The target is bacterial 50S ribosomal protein L17: MRHRKKGRRLGRFSSEKNALMRNLLTSLFKYESVITTEAKAKELIPVAEKVISIARKQDINAIRRVSGIIYEKEVASKIFSSTDLFRKESGHFHVYKLGVRQGDGAPLVKIALIK

The starting binder is a nanobody (VHH): QVQLQESGGGLVQPGGSLRLSCAASGFSILDAVMGWFRQAPGKEREFVAASFFSRGVTNYADSVKGRFTISTDNAKNTVYLQMNSLNSGDTAVYYCAALTDRNRRIRRPEHYDYWGQGTQVTVSS

Modelled complex:
């Protein structure tokens, strides 16, 4: 729950931002890349690294936690089956700058999963 | 009281298919990770596939991805391993196993609490 504060999180905005983040996470692991704004990428990467860190445990508790974050169970299964992801502690993503989005000028990036 | 009984092993030609079954009693397979392991002569027992069916999350060894499918008939408390496109490297005794401790790793045979007797799968032409 949340209320606006001066801050980021508002009730409905928090729900929409959480859904956006989970959609981006699911797409990132499903397609191993995603295009988004630089601002969203800065928020996404630490969460994606956390998902990998949880999945590294390869236990029932890790499955419960990751399946609660990742929308598609096939994508969650892919994460747990991708043992090459677990060789290093972090640094699983590269960010490529793509210029600005037409319309609002937001900086765009491509995030790519590096195994 | 926990028992696991495998069946469905046999002799099959390369490229063929088999379905292994594992009937469980004394617990619900939805409360555990159910795994399949195999052991070829002179080799250590190796991970094949596992699933936490209550969450729909599966995990396959690289050597069997795309060829093997783990599934369940919950009404019969039974786990299956559908094995397609079999080759000589798949020849082994196949074991069903159950893991109930939430803090243990699903790919490690030494972490599984309960084991079946094994069923022989032989791929030869």
């Amino acid at each position: 729950m949340r209320h606006r504060k001066k801050g980021r999180r508002l009730g409905r905005f928090s729900s929409e931002k959480n859904a956006l983040m989970r959609n981006l996470l699911t797409s990132l692991f499903k397609y191993e890349s995603v295009i988004t704004t630089e601002a969203k990428a800065k928020e996404l990467i630490p969460v994606a690294e956390k998902v990998i860190s949880i999945a590294r445990k390869q236990d029932i508790n890790a499955i419960r936690r990751v399946s609660g974050i990742i929308y598609e169970k096939e994508v969650a299964s892919k994460i747990f089956s991708s043992t090459d992801l677990f060789r290093k502690e972090s640094g699983h993503f590269h960010v490529y700058k793509l210029g600005v989005r037409q319309g609002d000028g937001a900086p765009l990036v491509k995030i790519a999963l590096i195994k | 009281q926990v028992q696991l009984q495998e069946s469905g092993g046999g002799l099959v030609q390369p490229g063929g298919s088999l379905r292994l079954s594992c009937a469980a009693s004394g617990f619900s397979i939805l409360d555990a990770v159910m795994g399949w392991f195999r052991q070829a002569p002179g080799k250590e027992r190796e991970f094949v596939a596992a699933s936490f069916f209550s969450r729909g999350v599966t995990n396959y060894a690289d050597s069997v991805k795309g060829r093997f499918t783990i599934s369940t008939d919950n009404a019969k408390n039974t786990v299956y391993l559908q094995m397609n496109s079999l080759n000589s490297g798949d020849t082994a005794v196949y074991y069903c196993a159950a893991l109930t401790d939430r803090n243990r790793r699903i790919r490690r045979p030494e972490h599984y609490d309960y084991w079946g007797q094994g069923t022989q799968v032989t791929v030869s032409s």

Residues are numbered sequentially along each chain, not by an antibody scheme. All structures and outcomes here come from computational prediction and assessment of the interface, not from measurement.

The site is a mostly helical surface spanning target Lys57 to Thr83, with Gln58 and Asp59 in a loop. Target Ile60, Ile63 and Phe80 offer nonpolar surface, which the binder covers with Val33 from CDR1 and Phe52 and Val57 from CDR2. The binder's CDR3 pairs its backbone with that of target Gln58, Ile60 and Asn61. Each mutant is built on and compared with the baseline, the best design so far.

## Mutant 1: R107S

Binder Arg107, in CDR3, only grazes target Gln58, Phe80, Ser81 and Thr83. The R107S mutant is predicted to bind less tightly than the baseline and is dropped. It cannot be placed reliably on the target, so there are no new contacts to explain the loss.

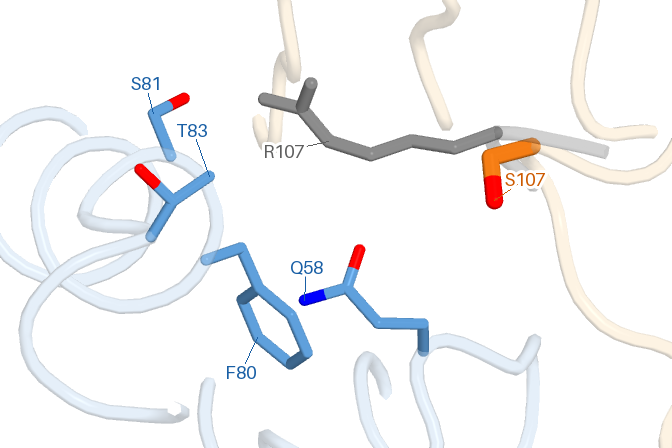
R107S, with the old side chain in gray, the new one in orange, and target Gln58, Phe80, Ser81 and Thr83 in blue. Only one of the repeated predictions is pictured each time, with dashes for its possible hydrogen bonds; the description keeps to bonds found in a majority of the models.

## Mutant 2: I106L

Binder Ile106, in CDR3, shares a backbone hydrogen bond with target Gln58 and rests against Gln58, Asp59 and Ile63. With I106L, predicted affinity decreases, and Ile106 stays.

Leucine keeps the hydrogen bond but packs against target Gln58 alone, and the backbone bond from binder Tyr60 to target Ser81 disappears. The two side chains are the same size and branch differently, so shape probably matters here.

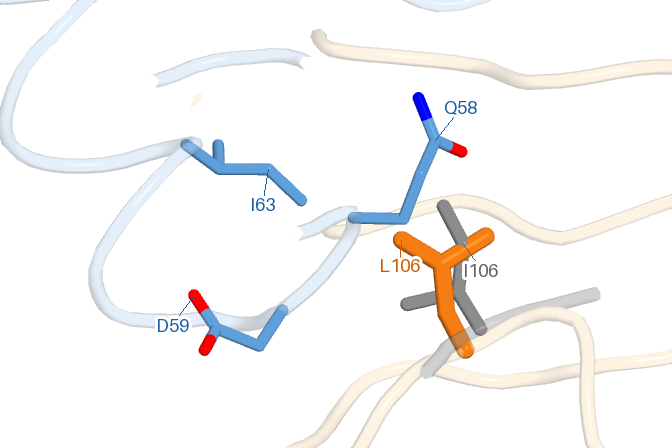
I106L beside target Gln58, Asp59 and Ile63.

## Mutant 3: I106M

I106M puts a flexible, unbranched side chain where isoleucine meets target Gln58, Asp59 and Ile63. In the prediction, this mutant may well bind as tightly as the baseline, which stands.

Methionine preserves the backbone bond and lies against target Gln58, Ile63 and Phe80. Unlike leucine, it still reaches Ile63, which may be why it is tolerated.

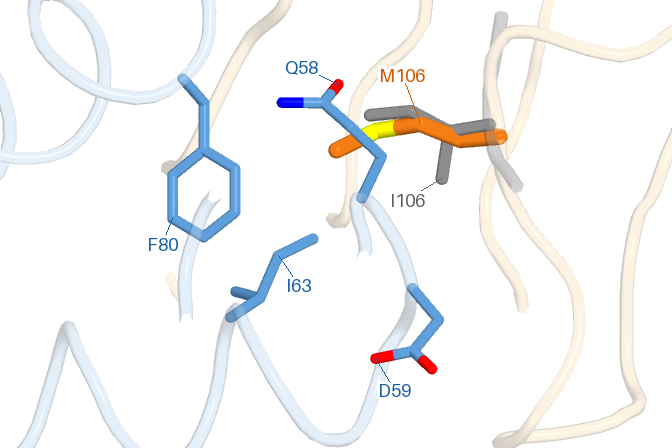
I106M beside target Gln58, Asp59, Ile63 and Phe80.

## Mutant 4: D101S and R105H

Two mutations are made in CDR3, D101S and R105H. Binder Asp101 only brushes target Ile60, while Arg105 skims target Arg56, Lys57 and Gln58. The predicted outcome for binding is an improvement, and the pair enters the baseline.

Ser101 remains marginal, but His105 settles against target Gln58. Binder Arg55 gains a hydrogen bond to the backbone of target Arg64, and binder Arg102 gains packing against target Asn61. Removing an arginine near two positive target residues may ease repulsion, though this mutant cannot divide the credit between its mutations.

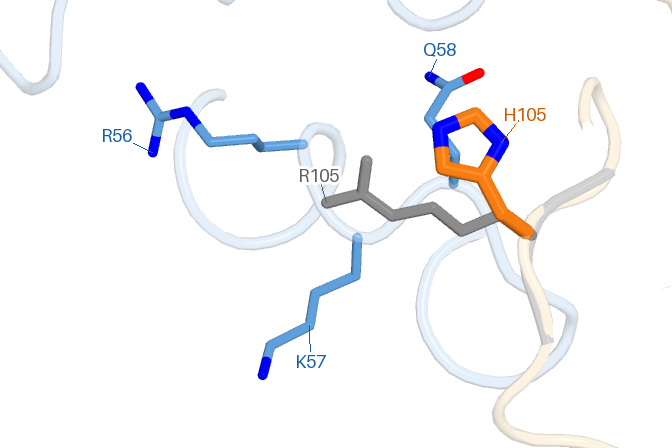
R105H beside target Arg56, Lys57 and Gln58.

## Mutant 5: S101P and R102S

Binder Ser101 hardly reaches target Ile60. Its neighbor Arg102 pairs its backbone with that of Ile60, leans on target Asn61 and lies near the like charge of target Arg64. Next to the baseline, the mutant with S101P and R102S is predicted to bind worse, and it is set aside.

Both new residues merely graze Ile60. Binder Arg55 loses its hydrogen bonds to target Arg64 and Ser67, although some packing is gained elsewhere. The lost backbone pairing probably outweighs any relief of repulsion, and either mutation could be responsible.

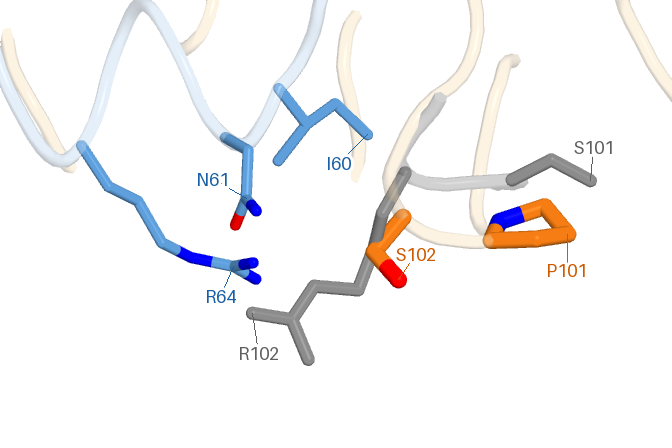
R102S and S101P beside target Ile60, Asn61 and Arg64.

## Mutant 6: N103G and H105R

In CDR3, binder Asn103 hydrogen-bonds to target Asn61, and His105 rests on target Gln58. The complex bearing N103G and H105R is predicted to be far looser than the baseline, so neither is kept.

Gly103 only brushes target Asp59, and Arg105 sits loosely along target Arg56 to Asp59. Binder Ile106 gains packing on target Ile63, but binder Arg55 loses its hydrogen bonds and Arg102 its backbone bond to target Ile60. Glycine may slacken the loop while arginine restores repulsion.

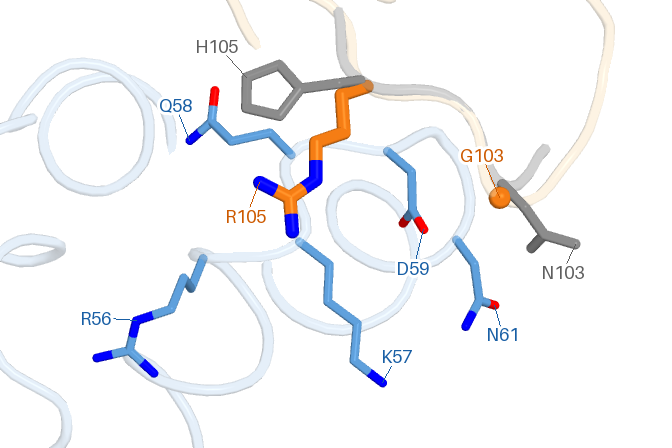
H105R and N103G beside target Arg56, Lys57, Gln58, Asp59 and Asn61.

## Mutant 7: S101V and H105L

S101V and H105L put nonpolar side chains in place of binder Ser101, at the fringe of target Ile60, and His105, against target Gln58. This mutant is predicted to bind far less tightly than the baseline and is discarded. No dependable binding pose emerges, so contacts cannot tell us which mutation does the harm.

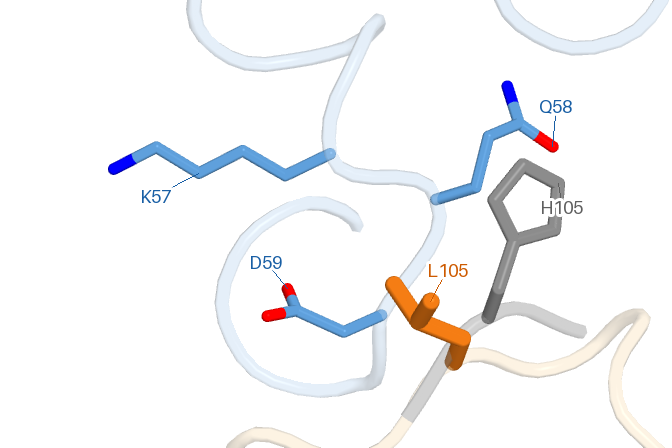
H105L beside target Lys57, Gln58 and Asp59.

## Mutant 8: R104I

Binder Arg104, in CDR3, makes only glancing contact with target Gln58 and Asp59. With R104I, predicted affinity falls sharply, and Arg104 stays.

The mutant's position on the target is uncertain. Arginine may favor the negative charge of Asp59, or isoleucine may distort the loop, but the contacts establish neither.

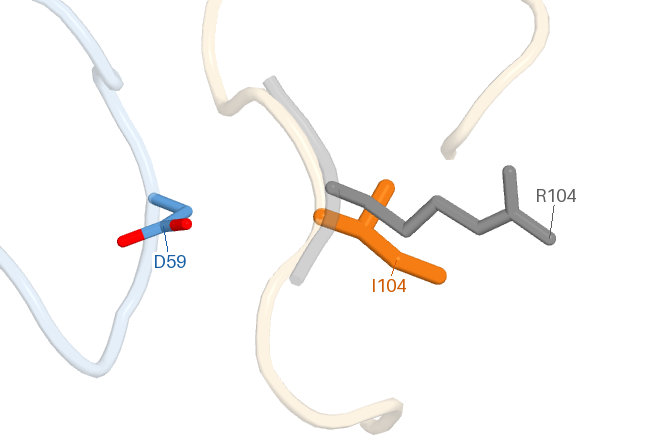
R104I beside target Asp59.

## Mutant 9: S101R

S101R puts a long, positive side chain where binder Ser101 scarcely meets target Ile60. Taken alone, it may well tighten binding, according to the prediction, and it joins the baseline. Arg101 is just as marginal to Ile60 and nothing changes elsewhere, so the contacts do not explain the gain.

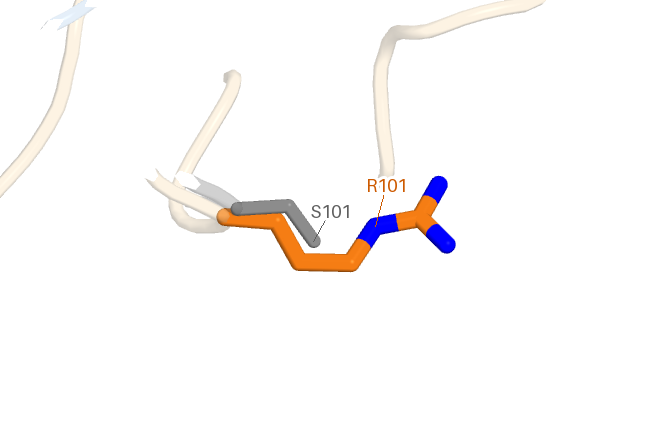
S101R, with no target residue close enough to be drawn.

## Mutant 10: R107Y

R107Y brings an aromatic ring to the position where binder Arg107 skims target Gln58, Phe80, Ser81 and Thr83. The computed result is a decline in binding, and the baseline is unchanged.

Tyr107 lies against Gln58 and hydrogen-bonds to the backbone of Phe80. However, binder Asn59 loses its bonds to those same residues, and binder Tyr60 loses its bond to Ser81. Tyrosine seems to make its contacts at its neighbors' expense.

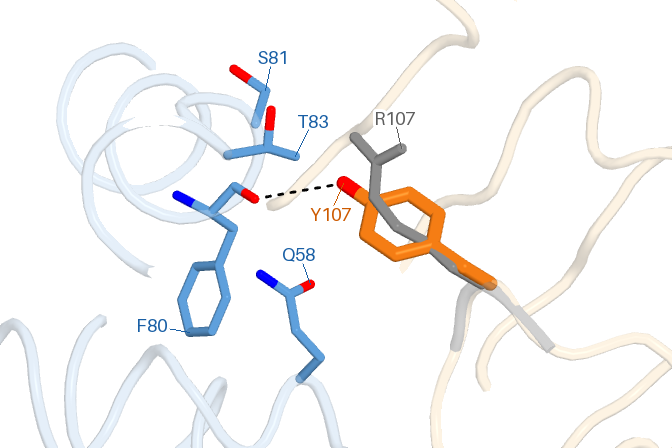
R107Y beside target Gln58, Phe80, Ser81 and Thr83.

## Mutant 11: H105R

H105R restores the starting residue in place of binder His105, which lies against target Gln58. Compared with the baseline, the mutant is expected to bind worse, so histidine stays.

Arginine again only skims target Arg56 to Asp59, and binder Arg55 and Tyr60 lose hydrogen bonds. This single mutation isolates the advantage of histidine over arginine. A compact, mostly neutral ring plausibly suits the neighborhood of target Arg56 and Lys57 better than another positive charge.

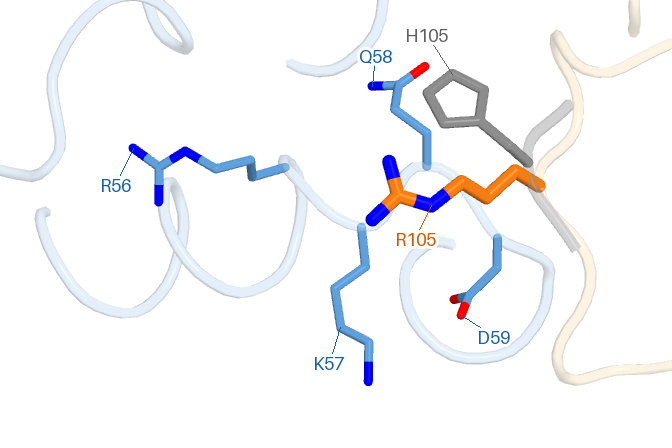
H105R beside target Arg56, Lys57, Gln58 and Asp59.

## Mutant 12: G56A

Binder Gly56, in CDR2, hydrogen-bonds through its backbone to target Ser77. The modelled complex bearing G56A is likely about as tight as the baseline, and glycine is retained.

Alanine instead touches target Lys73. Meanwhile, target Asn61 exchanges its bond with binder Asn103 for a backbone bond with binder Arg102. These trades appear to cancel.

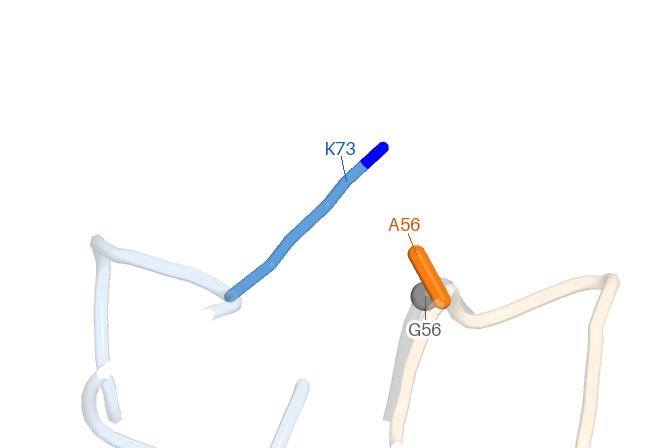
G56A beside target Lys73.

## Mutant 13: R101V

Binder Arg101 has only slight contact with target Ile60. The R101V mutant is predicted to bind about as tightly as the baseline, which keeps arginine.

Valine is equally peripheral, and target Asn61 again switches from binder Asn103 to Arg102. A positive charge therefore seems unnecessary at position 101. This design also differs from mutant 7 only at position 105, pointing to Leu105 as the source of that large loss.

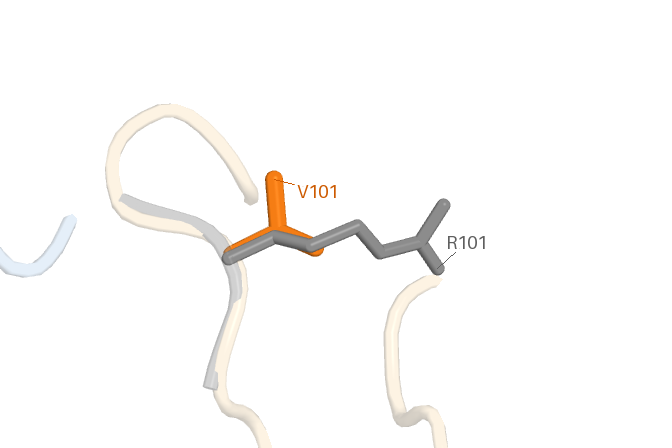
R101V, with no target residue near enough to be drawn.

## Mutant 14: R107G

R107G removes the binder side chain that grazes target Gln58, Phe80, Ser81 and Thr83. Computed affinity decreases relative to the baseline, and the mutation is dropped.

Glycine makes no lasting contact with the target. New hydrogen bonds from binder Asn59 to target Ser81 and from binder Asp62 to target Thr83 do not compensate. With serine, tyrosine and glycine all falling short, arginine probably contributes more than its light contacts suggest, perhaps by supporting the loop's shape.

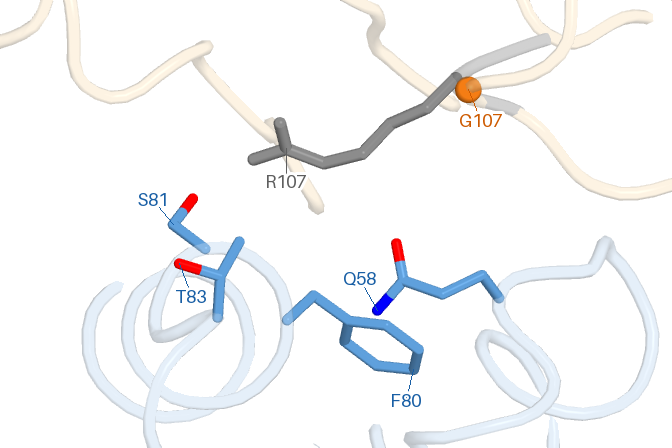
R107G beside target Gln58, Phe80, Ser81 and Thr83.

## Mutant 15: V33A

Binder Val33, in CDR1, sits against target Ile60. On its own, V33A may well give tighter binding in the model, and it is carried forward.

Alanine still contacts Ile60. Binder Arg102 trades packing against target Asn61 for a backbone bond to it, while binder Asn103 loses its own bond. That bond exchange also occurs in mutants with no gain, so a likelier explanation is that the smaller side chain gives Ile60 room to settle.

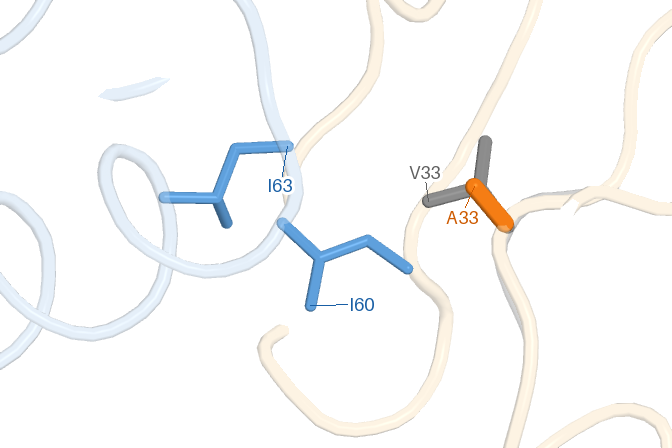
V33A beside target Ile60 and Ile63.

## Mutant 16: V57Q

V57Q replaces a CDR2 valine that nestles among target Ile63, Ala76 and Phe80. The predicted outcome is a large decline in binding, and valine stays.

No trustworthy pose is found for the mutant. A longer, polar side chain probably fits this nonpolar patch poorly, since burying an amide without hydrogen-bond partners is costly.

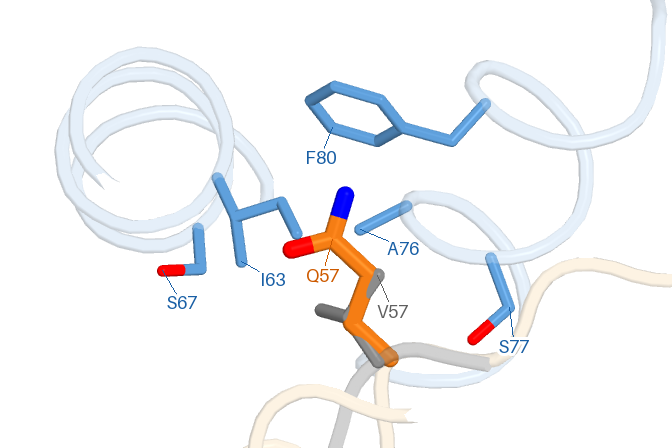
V57Q laid onto the earlier design's pose, beside target Ile63, Ser67, Ala76, Ser77 and Phe80.

## Mutant 17: N59V

Binder Asn59, in CDR2, hydrogen-bonds to target Gln58 and the backbone of target Phe80. Next to the baseline, the N59V mutant is predicted to bind better, and it becomes the new baseline.

Valine packs against Phe80, while binder Arg107 takes over both hydrogen bonds. Binder Gly56 gains a backbone bond to target Ser77, and binder Tyr60 loses its bond to target Ser81. The likely benefit is added nonpolar contact with asparagine's former partners still satisfied.

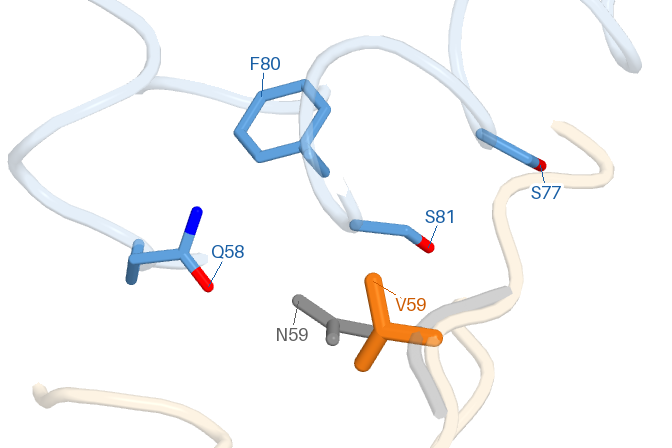
N59V beside target Gln58, Ser77, Phe80 and Ser81.

## Mutant 18: L99V

Binder Leu99, in CDR3, lies just within reach of target Ile60. The complex bearing L99V is predicted to be about as tight as the baseline, so leucine remains. Valine touches Ile60 just as lightly, and binder Ile106 loses its packing on target Gln58 at no evident cost. The position seems to tolerate this modest trimming.

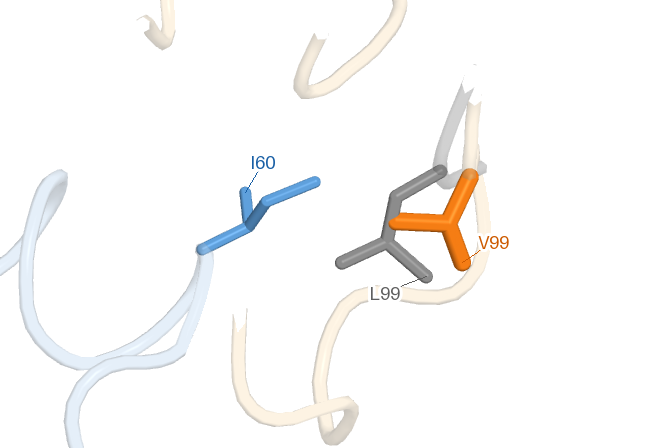
L99V beside target Ile60.

## The resulting design

The best design overall is mutant 17: QVQLQESGGGLVQPGGSLRLSCAASGFSILDAAMGWFRQAPGKEREFVAASFFSRGVTVYADSVKGRFTISTDNAKNTVYLQMNSLNSGDTAVYYCAALTRRNRHIRRPEHYDYWGQGTQVTVSS

Relative to the start, it carries V33A, N59V, D101R and R105H. It is predicted to bind far better, and its interface is modelled with confidence.

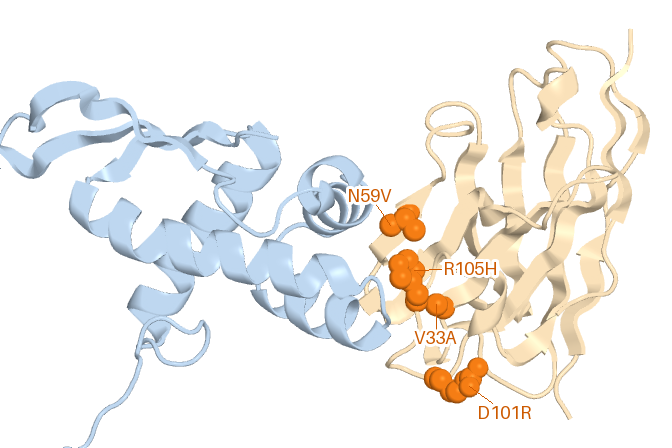
The whole final complex, with the target in pale blue, the binder in pale orange, and side chains that differ from the start as orange spheres.

The predictions favor a binder that covers target Ile60, Ile63 and Phe80 with well-fitted nonpolar side chains: a small alanine at binder position 33, valines at 57 and 59, and isoleucine or methionine at 106. Binder Phe52 and Arg55 also cover target Ile63 and Arg64, though neither is varied here. Around this patch, binder Gly56 and Thr58 make backbone hydrogen bonds to target Ser77, while binder Arg102 and Ile106 pair with the target's backbone.

Near target Gln58, the predictions favor histidine at binder position 105 and arginine at 104 and 107, while position 101 does about equally well with arginine or valine. They argue against glutamine at 57, arginine or leucine at 105, and leucine at 106, and against changes that undo CDR3's backbone pairing. They also caution against replacing binder Arg104 or Arg107 merely because their contacts look slight.